The starting design is an antibody Fv that the model cannot place with confidence on its target, an XRE-family transcriptional regulator from Oceanospirillales (possibly a single domain of it). All structures and binding changes here come from computation, not from the lab.

Target: MDSLSKRFGRRVKEVRCSLNITQEQLADMADIDRGHMGHIERGTKCPSLNKVEQIAKALNVQEHMLMRD

Starting design: VH: QVQLPESGPRLVKPSETLSLTCSVSGESISNGDYQWTWIRQHPGKGLEWIGNILSSGFTFYSPSLKTRLTISIDTSKNQFYLRLNSATAADTAVYYCARDRLLDDDPDNATYDMDVWGQGTTVTVSS VL: DIVMTQSPLSLPVTPGEPASISCRSSQSLLSENGRNFLDWYLQKPGQSPQLLIYLASNRASGVPDRFSGSGSGTYFTLKISRVEAEDVGVYYCMQHLGQPYTFGQGTKVEIK

The two are predicted to dock like this:
Amino acid sequence: MDSLSKRFGRRVKEVRCSLNITQEQLADMADIDRGHMGHIERGTKCPSLNKVEQIAKALNVQEHMLMRD
Amino acid sequence: QVQLPESGPRLVKPSETLSLTCSVSGESISNGDYQWTWIRQHPGKGLEWIGNILSSGFTFYSPSLKTRLTISIDTSKNQFYLRLNSATAADTAVYYCARDRLLDDDPDNATYDMDVWGQGTTVTVSS
Amino acid sequence: DIVMTQSPLSLPVTPGEPASISCRSSQSLLSENGRNFLDWYLQKPGQSPQLLIYLASNRASGVPDRFSGSGSGTYFTLKISRVEAEDVGVYYCMQHLGQPYTFGQGTKVEIK
């Protein structure tokens, strides 16, 4: 099964694409380095709980929704 | 080949819940390249986006309907649903479900368009 | 909400002649990545809508090349170079830059 990091990254990409938000825009909105945002979406780096909160706030969704299967 | 028939009661009484089903065939509703949308068309008026649901269960609702609206998905039945509480005559419309296809020609800027629509079902809200 | 305004609302046409429909948005549909989030749909009589043009200028699969879309920002045009009888119906523009996604009022194209 996918790790939590990979699941989170996939859900982030799904939500931002539905909102027509680019990866760069999301990184800026969440105050996250653009390169780091790419790693988070690909699931190659585990985001801190603070970064999870920043991304969820930027997307205007609850954190737990970005961690569902 | 993909089909999205809508079904449900055609007559709904005021204050009751409008409930519709979209049955997806020819494609898995769990496919991550797609999201699923409800649209309605009012008599003598144009089209109105109601909301959508992603394969993951995320929903996005029209703000004007959000307080009354629930969209849900059942992957085991390959169906997604519309529930609109407290129906009024203003909810009389033809209701469509649609498939939104991922346009991933620029992976960092992917978006969706509604490439397949159901045939529509007319719902009348009247006493 | 982004308001979409189509013109004309009714367009009688003669087969073989060109037709043009305009769509104006209350705010720019041009994203910072250079895309215009504007689609065109055709609803033929008795049918559900079908996608014609996506992202302002791209023809959907199976759409004849007599259909073309152009424009940017707040003003967009759908053109039919030579109208055929099968082109009758109601044409809608739709923005999907921001939720709620919104449609123009529709332009009814019919043979005169």
């Amino acid at each position: 099964m996918d790790s939590l990091s990979k699941r989170f990254g996939r859900r982030v990409k799904e939500v931002r694409c539905s909102l027509n938000i680019t990866q760069e825009q999301l990184a800026d909105m969440a105050d996250i380095d653009r390169g780091h945002m790419g790693h988070i979406e690909r699931g190659t780096k585990c985001p801190s709980l603070n970064k999870v909160e920043q991304i969820a706030k930027a997307l205007n969704v609850q954190e737990h929704m970005l961690m569902r299967d | 080949q993909v089909q999205l028939p809508e079904s449900g009661p055609r007559l709904v009484k005021p204050s009751e819940t409008l409930s519709l089903t979209c049955s997806v065939s020819g494609e898995s509703i769990s496919n991550g390249d797609y999201q699923w949308t409800w649209i309605r068309q009012h008599p003598g008026k144009g089209l109105e986006w109601i909301g959508n649901i992603l394969s993951s269960g995320f929903t996005f609702y029209s703000p004007s309907l959000k307080t009354r609206l629930t969209i849900s998905i059942d992957t085991s039945k390959n169906q997604f649903y519309l529930r609109l509480n407290s129906a009024t005559a203003a909810d009389t419309a033809v209701y469509y479900c649609a498939r939104d296809r991922l346009l991933d020609d620029d992976p960092d800027n992917a978006t969706y368009d509604m490439d397949v629509w159901g045939q529509g079902t007319t719902v009348t809200v009247s006493s | 909400d982004i308001v979409m305004t189509q013109s004309p609302l009714s367009l009688p046409v003669t087969p073989g002649e060109p037709a043009s429909i305009s769509c104006r948005s209350s705010q720019s549909l041009l994203s910072e990545n250079g895309r215009n989030f504007l689609d065109w749909y055709l609803q033929k009589p008795g049918q559900s809508p079908q996608l014609l043009i996506y992202l302002a200028s791209n023809r959907a699969s199976g759409v004849p090349d007599r259909f073309s879309g152009s424009g940017s920002g707040t003003y967009f045009t759908l053109k039919i170079s030579r109208v055929e009888a099968e082109d009758v119906g109601v044409y809608y523009c739709m923005q999907h830059l921001g939720q709620p996604y919104t449609f123009g009022q529709g332009t009814k194209v019919e043979i005169k």

HC and LC mark the binder's heavy and light chains, each numbered sequentially. Every design is built from and compared with the working design, the best so far.

## Design 1

Problem: Would HC T111Y and Y112F, in CDR-H3, make the binder better?

Solution: Probably not; the prediction is worse. One replacement adds an aromatic ring and the other removes a hydroxyl. With no reliable pose before or after, contacts cannot explain the decline.

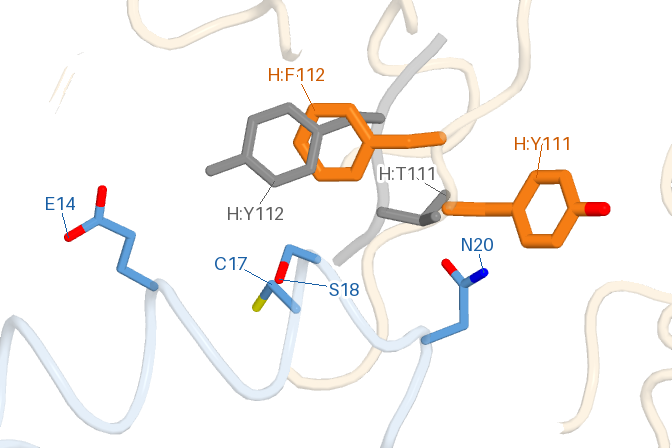
HC T111Y and Y112F with target E14, C17, S18 and N20, showing old side chains in gray, new ones in orange and target residues in blue. These views use one predicted model apiece and draw its polar contacts as dashes; the text counts only contacts that most of the models share.

## Design 2

Problem: What would you expect HC T111V alone to do to binding strength?

Solution: Probably weaken it. Valine keeps threonine's branched shape but lacks its hydroxyl. The pose remains uncertain, so the cause is unclear, and the starting design stays.

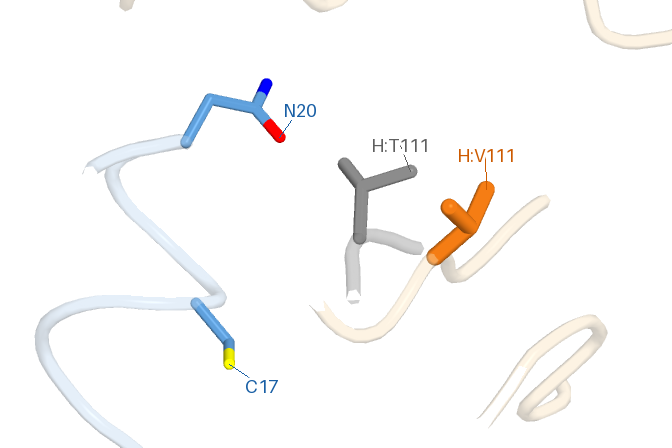
HC T111V with target C17 and N20.

## Design 3

Problem: HC S56M, in CDR-H2: gain, loss, or wash?

Solution: A predicted gain. The binder now settles into a confident pose, with HC M56 lying against R11 and E14 on a target helix. Both charged residues have hydrocarbon stems, which a long, flexible methionine can plausibly cover better than serine. This becomes the working design.

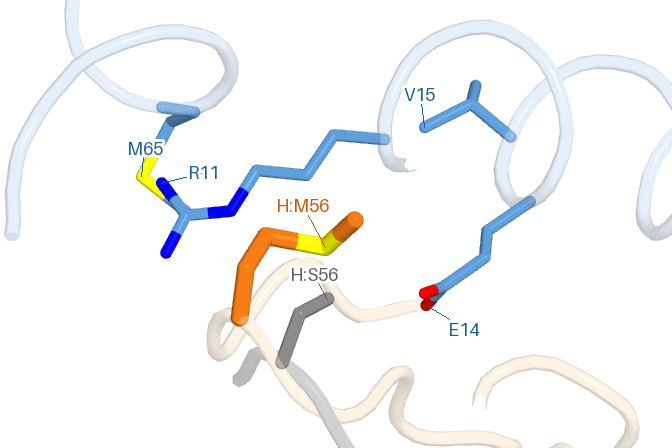
HC S56M with target R11, E14, V15 and M65.

## Design 4

Problem: True or false: HC M56Q with F58W would boost affinity.

Solution: False; predicted affinity falls sharply. In the working design, HC M56 rests on target R11 and E14, and HC F58 on target V61 and M65. Afterward, no dependable pose remains. Glutamine may be too polar or tryptophan too bulky, but their effects cannot be separated.

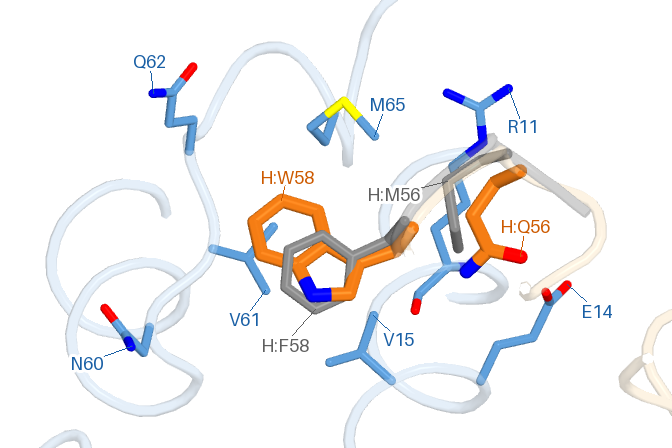
HC M56Q and F58W, laid onto the earlier pose, with target R11, E14, V15, N60, V61, Q62 and M65.

## Design 5

Problem: Would LC L97V, in CDR-L3, improve the binder?

Solution: Probably not; it looks unchanged. Leucine and valine both hydrogen-bond to target N20 through their backbone, which may be why shortening the side chain matters little. Leucine stays.

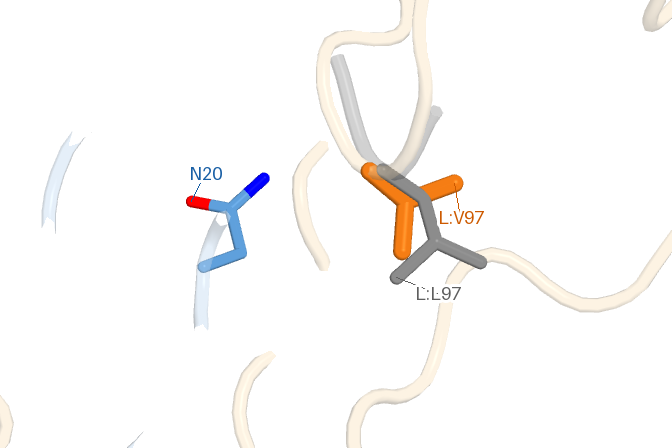
LC L97V with target N20.

## Design 6

Problem: What, if anything, should LC Y101H do to binding?

Solution: Probably nothing. This CDR-L3 tyrosine only grazes target S18, and histidine makes no lasting contact, so there seems little to lose. Tyrosine is retained.

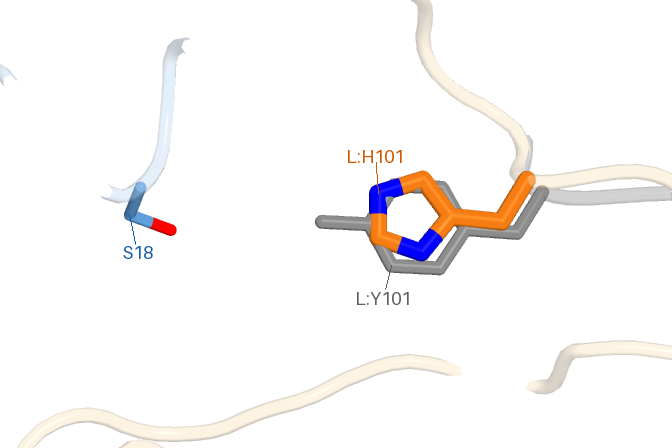
LC Y101H with target S18.

## Design 7

Problem: HC G32D, in CDR-H1, with HC F58R: gain, loss, or wash?

Solution: A predicted wash. Where glycine only brushes target E14, HC D32 packs against target R10 and E14 and forms salt bridges with R10 and R11, but brings its negative charge close to that of E14. HC R58 keeps target V61, loses M65 and hydrogen-bonds to the N60 backbone. HC S55 loses a hydrogen bond to target E14, and HC M56 trades E14 for target R68. Gains and losses may cancel, and neither replacement is kept.

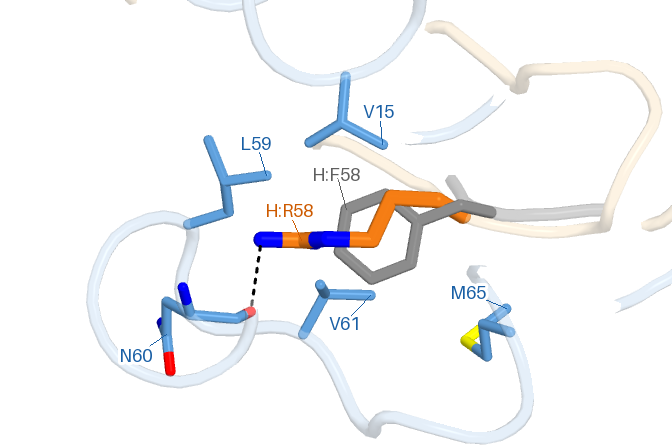
HC F58R with target V15, L59, N60, V61 and M65.

## Design 8

Problem: True or false: HC D104Y, in CDR-H3, would raise affinity.

Solution: False; predicted affinity stays level. Aspartate forms salt bridges with target K13 and R16, whereas tyrosine finds no steady partner. New packing of HC A110 on target C17 may compensate, or the bridges may be worth little, as is common for charges exposed to water. Aspartate stays.

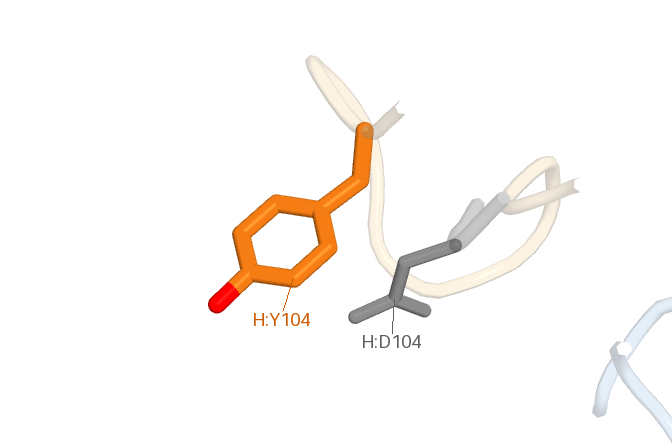
HC D104Y, with the old binder laid onto the new pose and no target residue near enough to draw.

## Design 9

Problem: Would HC G32L with LC Y101L make a better binder?

Solution: Probably not; it looks far worse. The original residues only skim target E14 and S18, respectively, yet with both leucines the model cannot dock the binder confidently. Such light contacts do not explain the drop. Either leucine might disturb the shape of its loop.

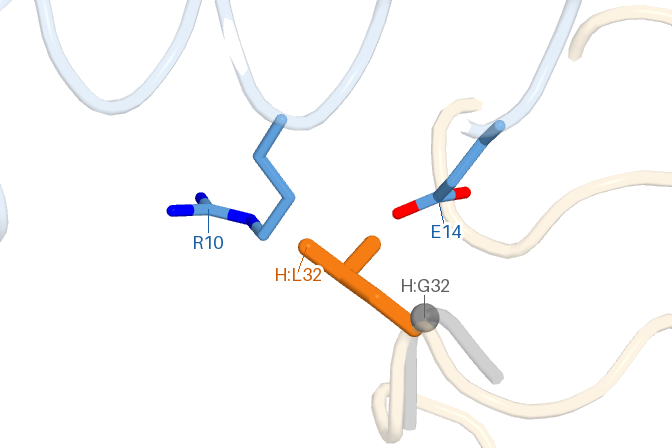
HC G32L, laid onto the earlier pose, with target R10 and E14.

## Design 10

Problem: How would you expect HC F58I to affect binding strength?

Solution: Probably strengthen it. Isoleucine touches the same target residues as phenylalanine, V61 and M65. Its smaller, branched side chain may fit this hydrophobic patch more snugly than a flat ring. This becomes the working design.

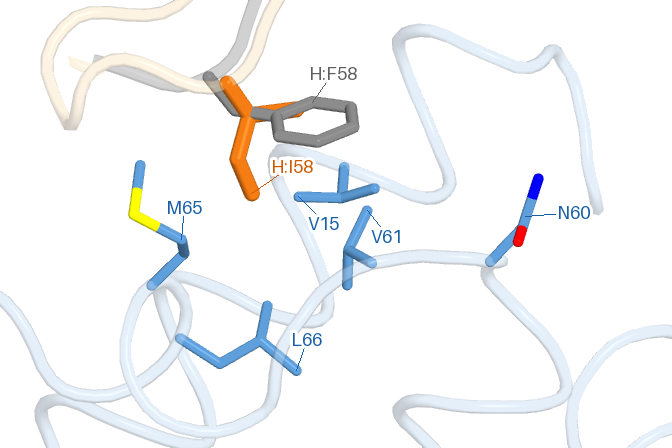
HC F58I with target V15, N60, V61, M65 and L66.

## Design 11

Problem: HC G32S: gain, loss, or wash?

Solution: A wash, by prediction. Serine turns glycine's glancing contact with target E14 into packing against R10 and E14, but this extra contact apparently adds little. Glycine remains.

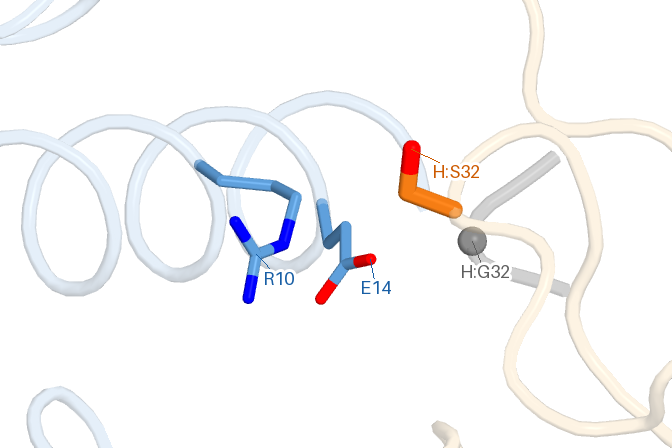
HC G32S with target R10 and E14.

## Design 12

Problem: True or false: HC F60Y, in CDR-H2, with HC L103S, in CDR-H3, would boost affinity.

Solution: True; predicted affinity goes up. HC Y60 preserves the ring's packing on target L19. HC S103 hydrogen-bonds to target N20, where leucine only brushes C17 and N20. CDR-H2 also engages the helix more fully: HC L54 packs on target E14, HC S55 adds a backbone hydrogen bond to it, and HC M56 reaches target V15. Neither replacement can be credited alone, and both enter the working design.

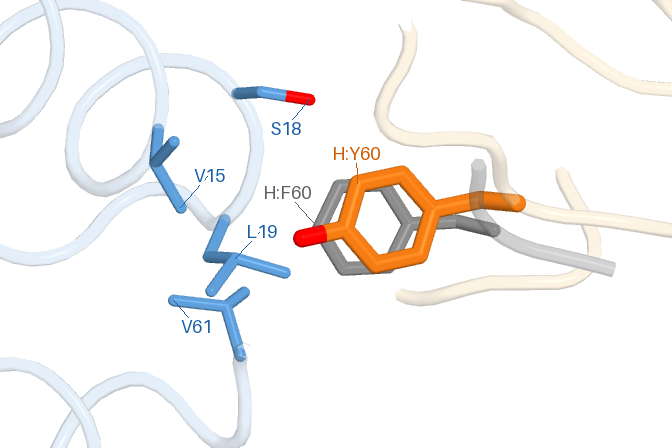
HC F60Y with target V15, S18, L19 and V61.

## Design 13

Problem: Would HC S103M make the binder better?

Solution: Probably not; it looks worse. Methionine gives up serine's hydrogen bond to target N20 and merely grazes C17, suggesting that a small polar group suits this spot. CDR-H2 contacts shift too: HC S55 bonds to target R11 instead of E14, while HC M56 leaves target V15 and gains a backbone hydrogen bond to R68. Serine stays.

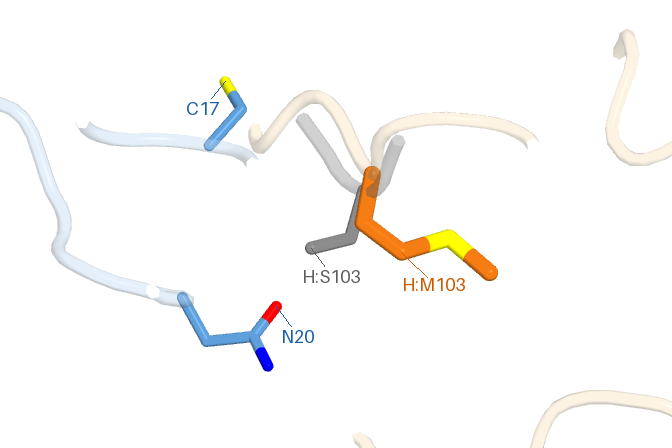
HC S103M with target C17 and N20.

## Design 14

Problem: What would you expect from LC G98Q, in CDR-L3?

Solution: Probably no change in binding. Neither glycine nor the longer glutamine keeps in touch with the target, so the added amide appears to have no partner there. Glycine is retained.

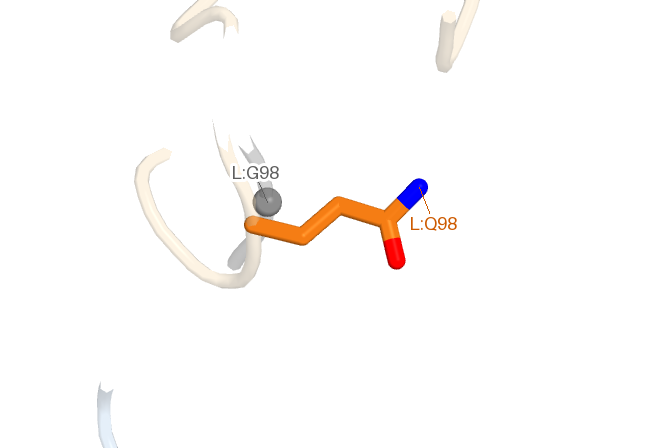
LC G98Q, with no target residue near enough to draw.

## Design 15

Problem: HC A110P, in CDR-H3, with LC E32S, in CDR-L1: gain, loss, or wash?

Solution: A predicted wash. HC 110 has no stable target contact as alanine or proline. LC 32 hydrogen-bonds to target Q25 as glutamate or serine, so its charge seems dispensable. The CDR-H2 shift of design 13 recurs without apparent cost, suggesting that the earlier decline comes from position 103 itself. Neither replacement is kept.

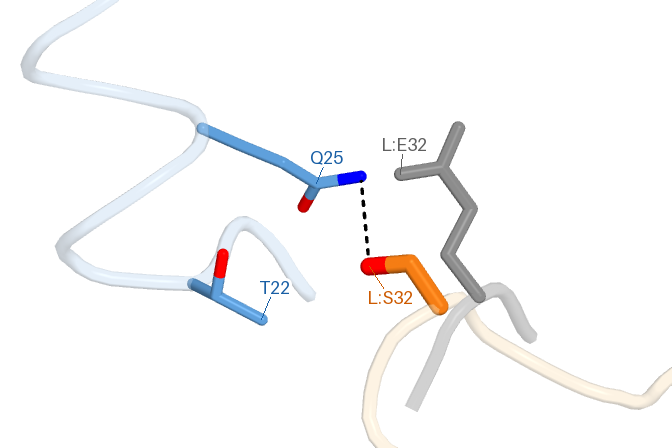
LC E32S with target T22 and Q25.

## Design 16

Problem: True or false: HC S103M with LC N33D, in CDR-L1, would raise affinity.

Solution: False; predicted affinity goes down. LC D33 rests on target T22 just as asparagine does. HC M103 again lacks the hydrogen bond to target N20, only skimming it and C17, and the same CDR-H2 shift appears. Since HC S103M is unfavorable alone, it is the likelier cause. The working design stands.

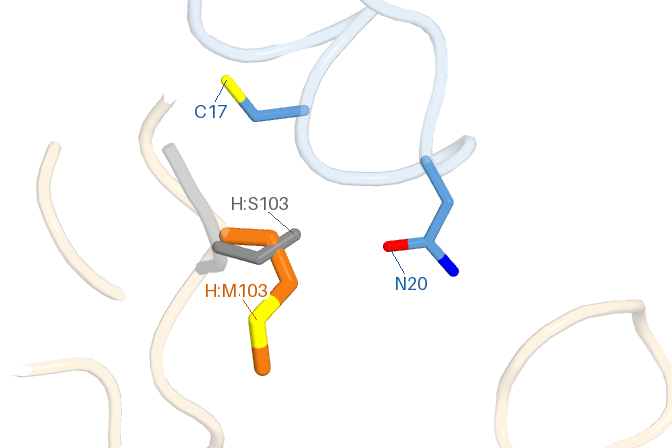
HC S103M with target C17 and N20.

## The final design

The best design overall is design 12, carrying HC S56M, F58I, F60Y and L103S. It has a confident modelled interface and is predicted to bind far better than the start.

Final design: VH: QVQLPESGPRLVKPSETLSLTCSVSGESISNGDYQWTWIRQHPGKGLEWIGNILSMGITYYSPSLKTRLTISIDTSKNQFYLRLNSATAADTAVYYCARDRLSDDDPDNATYDMDVWGQGTTVTVSS VL: DIVMTQSPLSLPVTPGEPASISCRSSQSLLSENGRNFLDWYLQKPGQSPQLLIYLASNRASGVPDRFSGSGSGTYFTLKISRVEAEDVGVYYCMQHLGQPYTFGQGTKVEIK

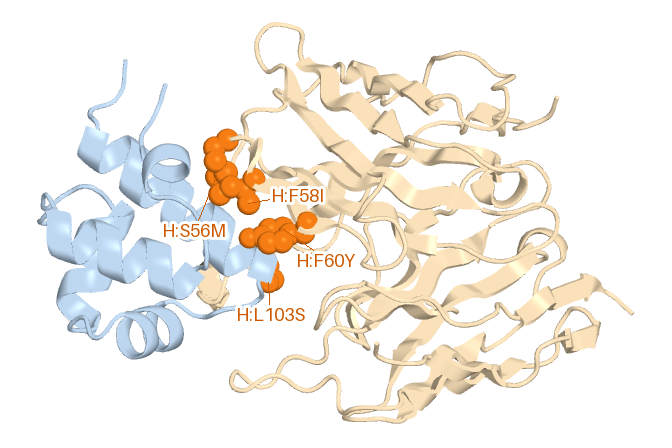
The whole final complex, with the target pale blue, the binder pale orange and side chains that differ from the start as orange spheres.

## What this target wants

The predictions favor hydrophobic CDR-H2 side chains against the target helix and neighboring patch: methionine at HC 56 on R11, E14 and V15, isoleucine at HC 58 on V61 and M65, and an aromatic ring at HC 60 on L19. HC L54 and L102 add packing around target E14 and S18, to which HC S55 and Q35, respectively, hydrogen-bond.

At target N20, the predictions favor a small hydrogen-bonding residue, serine at HC 103, supported by the backbones of LC H96 and L97 and the ring of LC F37. Nearby, HC D104 and D105 pair with target K13 and R16, although the charge at HC 104 appears replaceable. LC E32 and N33 meet target Q25 and T22.

The predictions argue against methionine at HC 103 and against the pairs that unsettle the pose: HC M56Q with F58W, and HC G32L with LC Y101L. Simply adding contacts at HC 32, or length at LC 98, brings no computed benefit.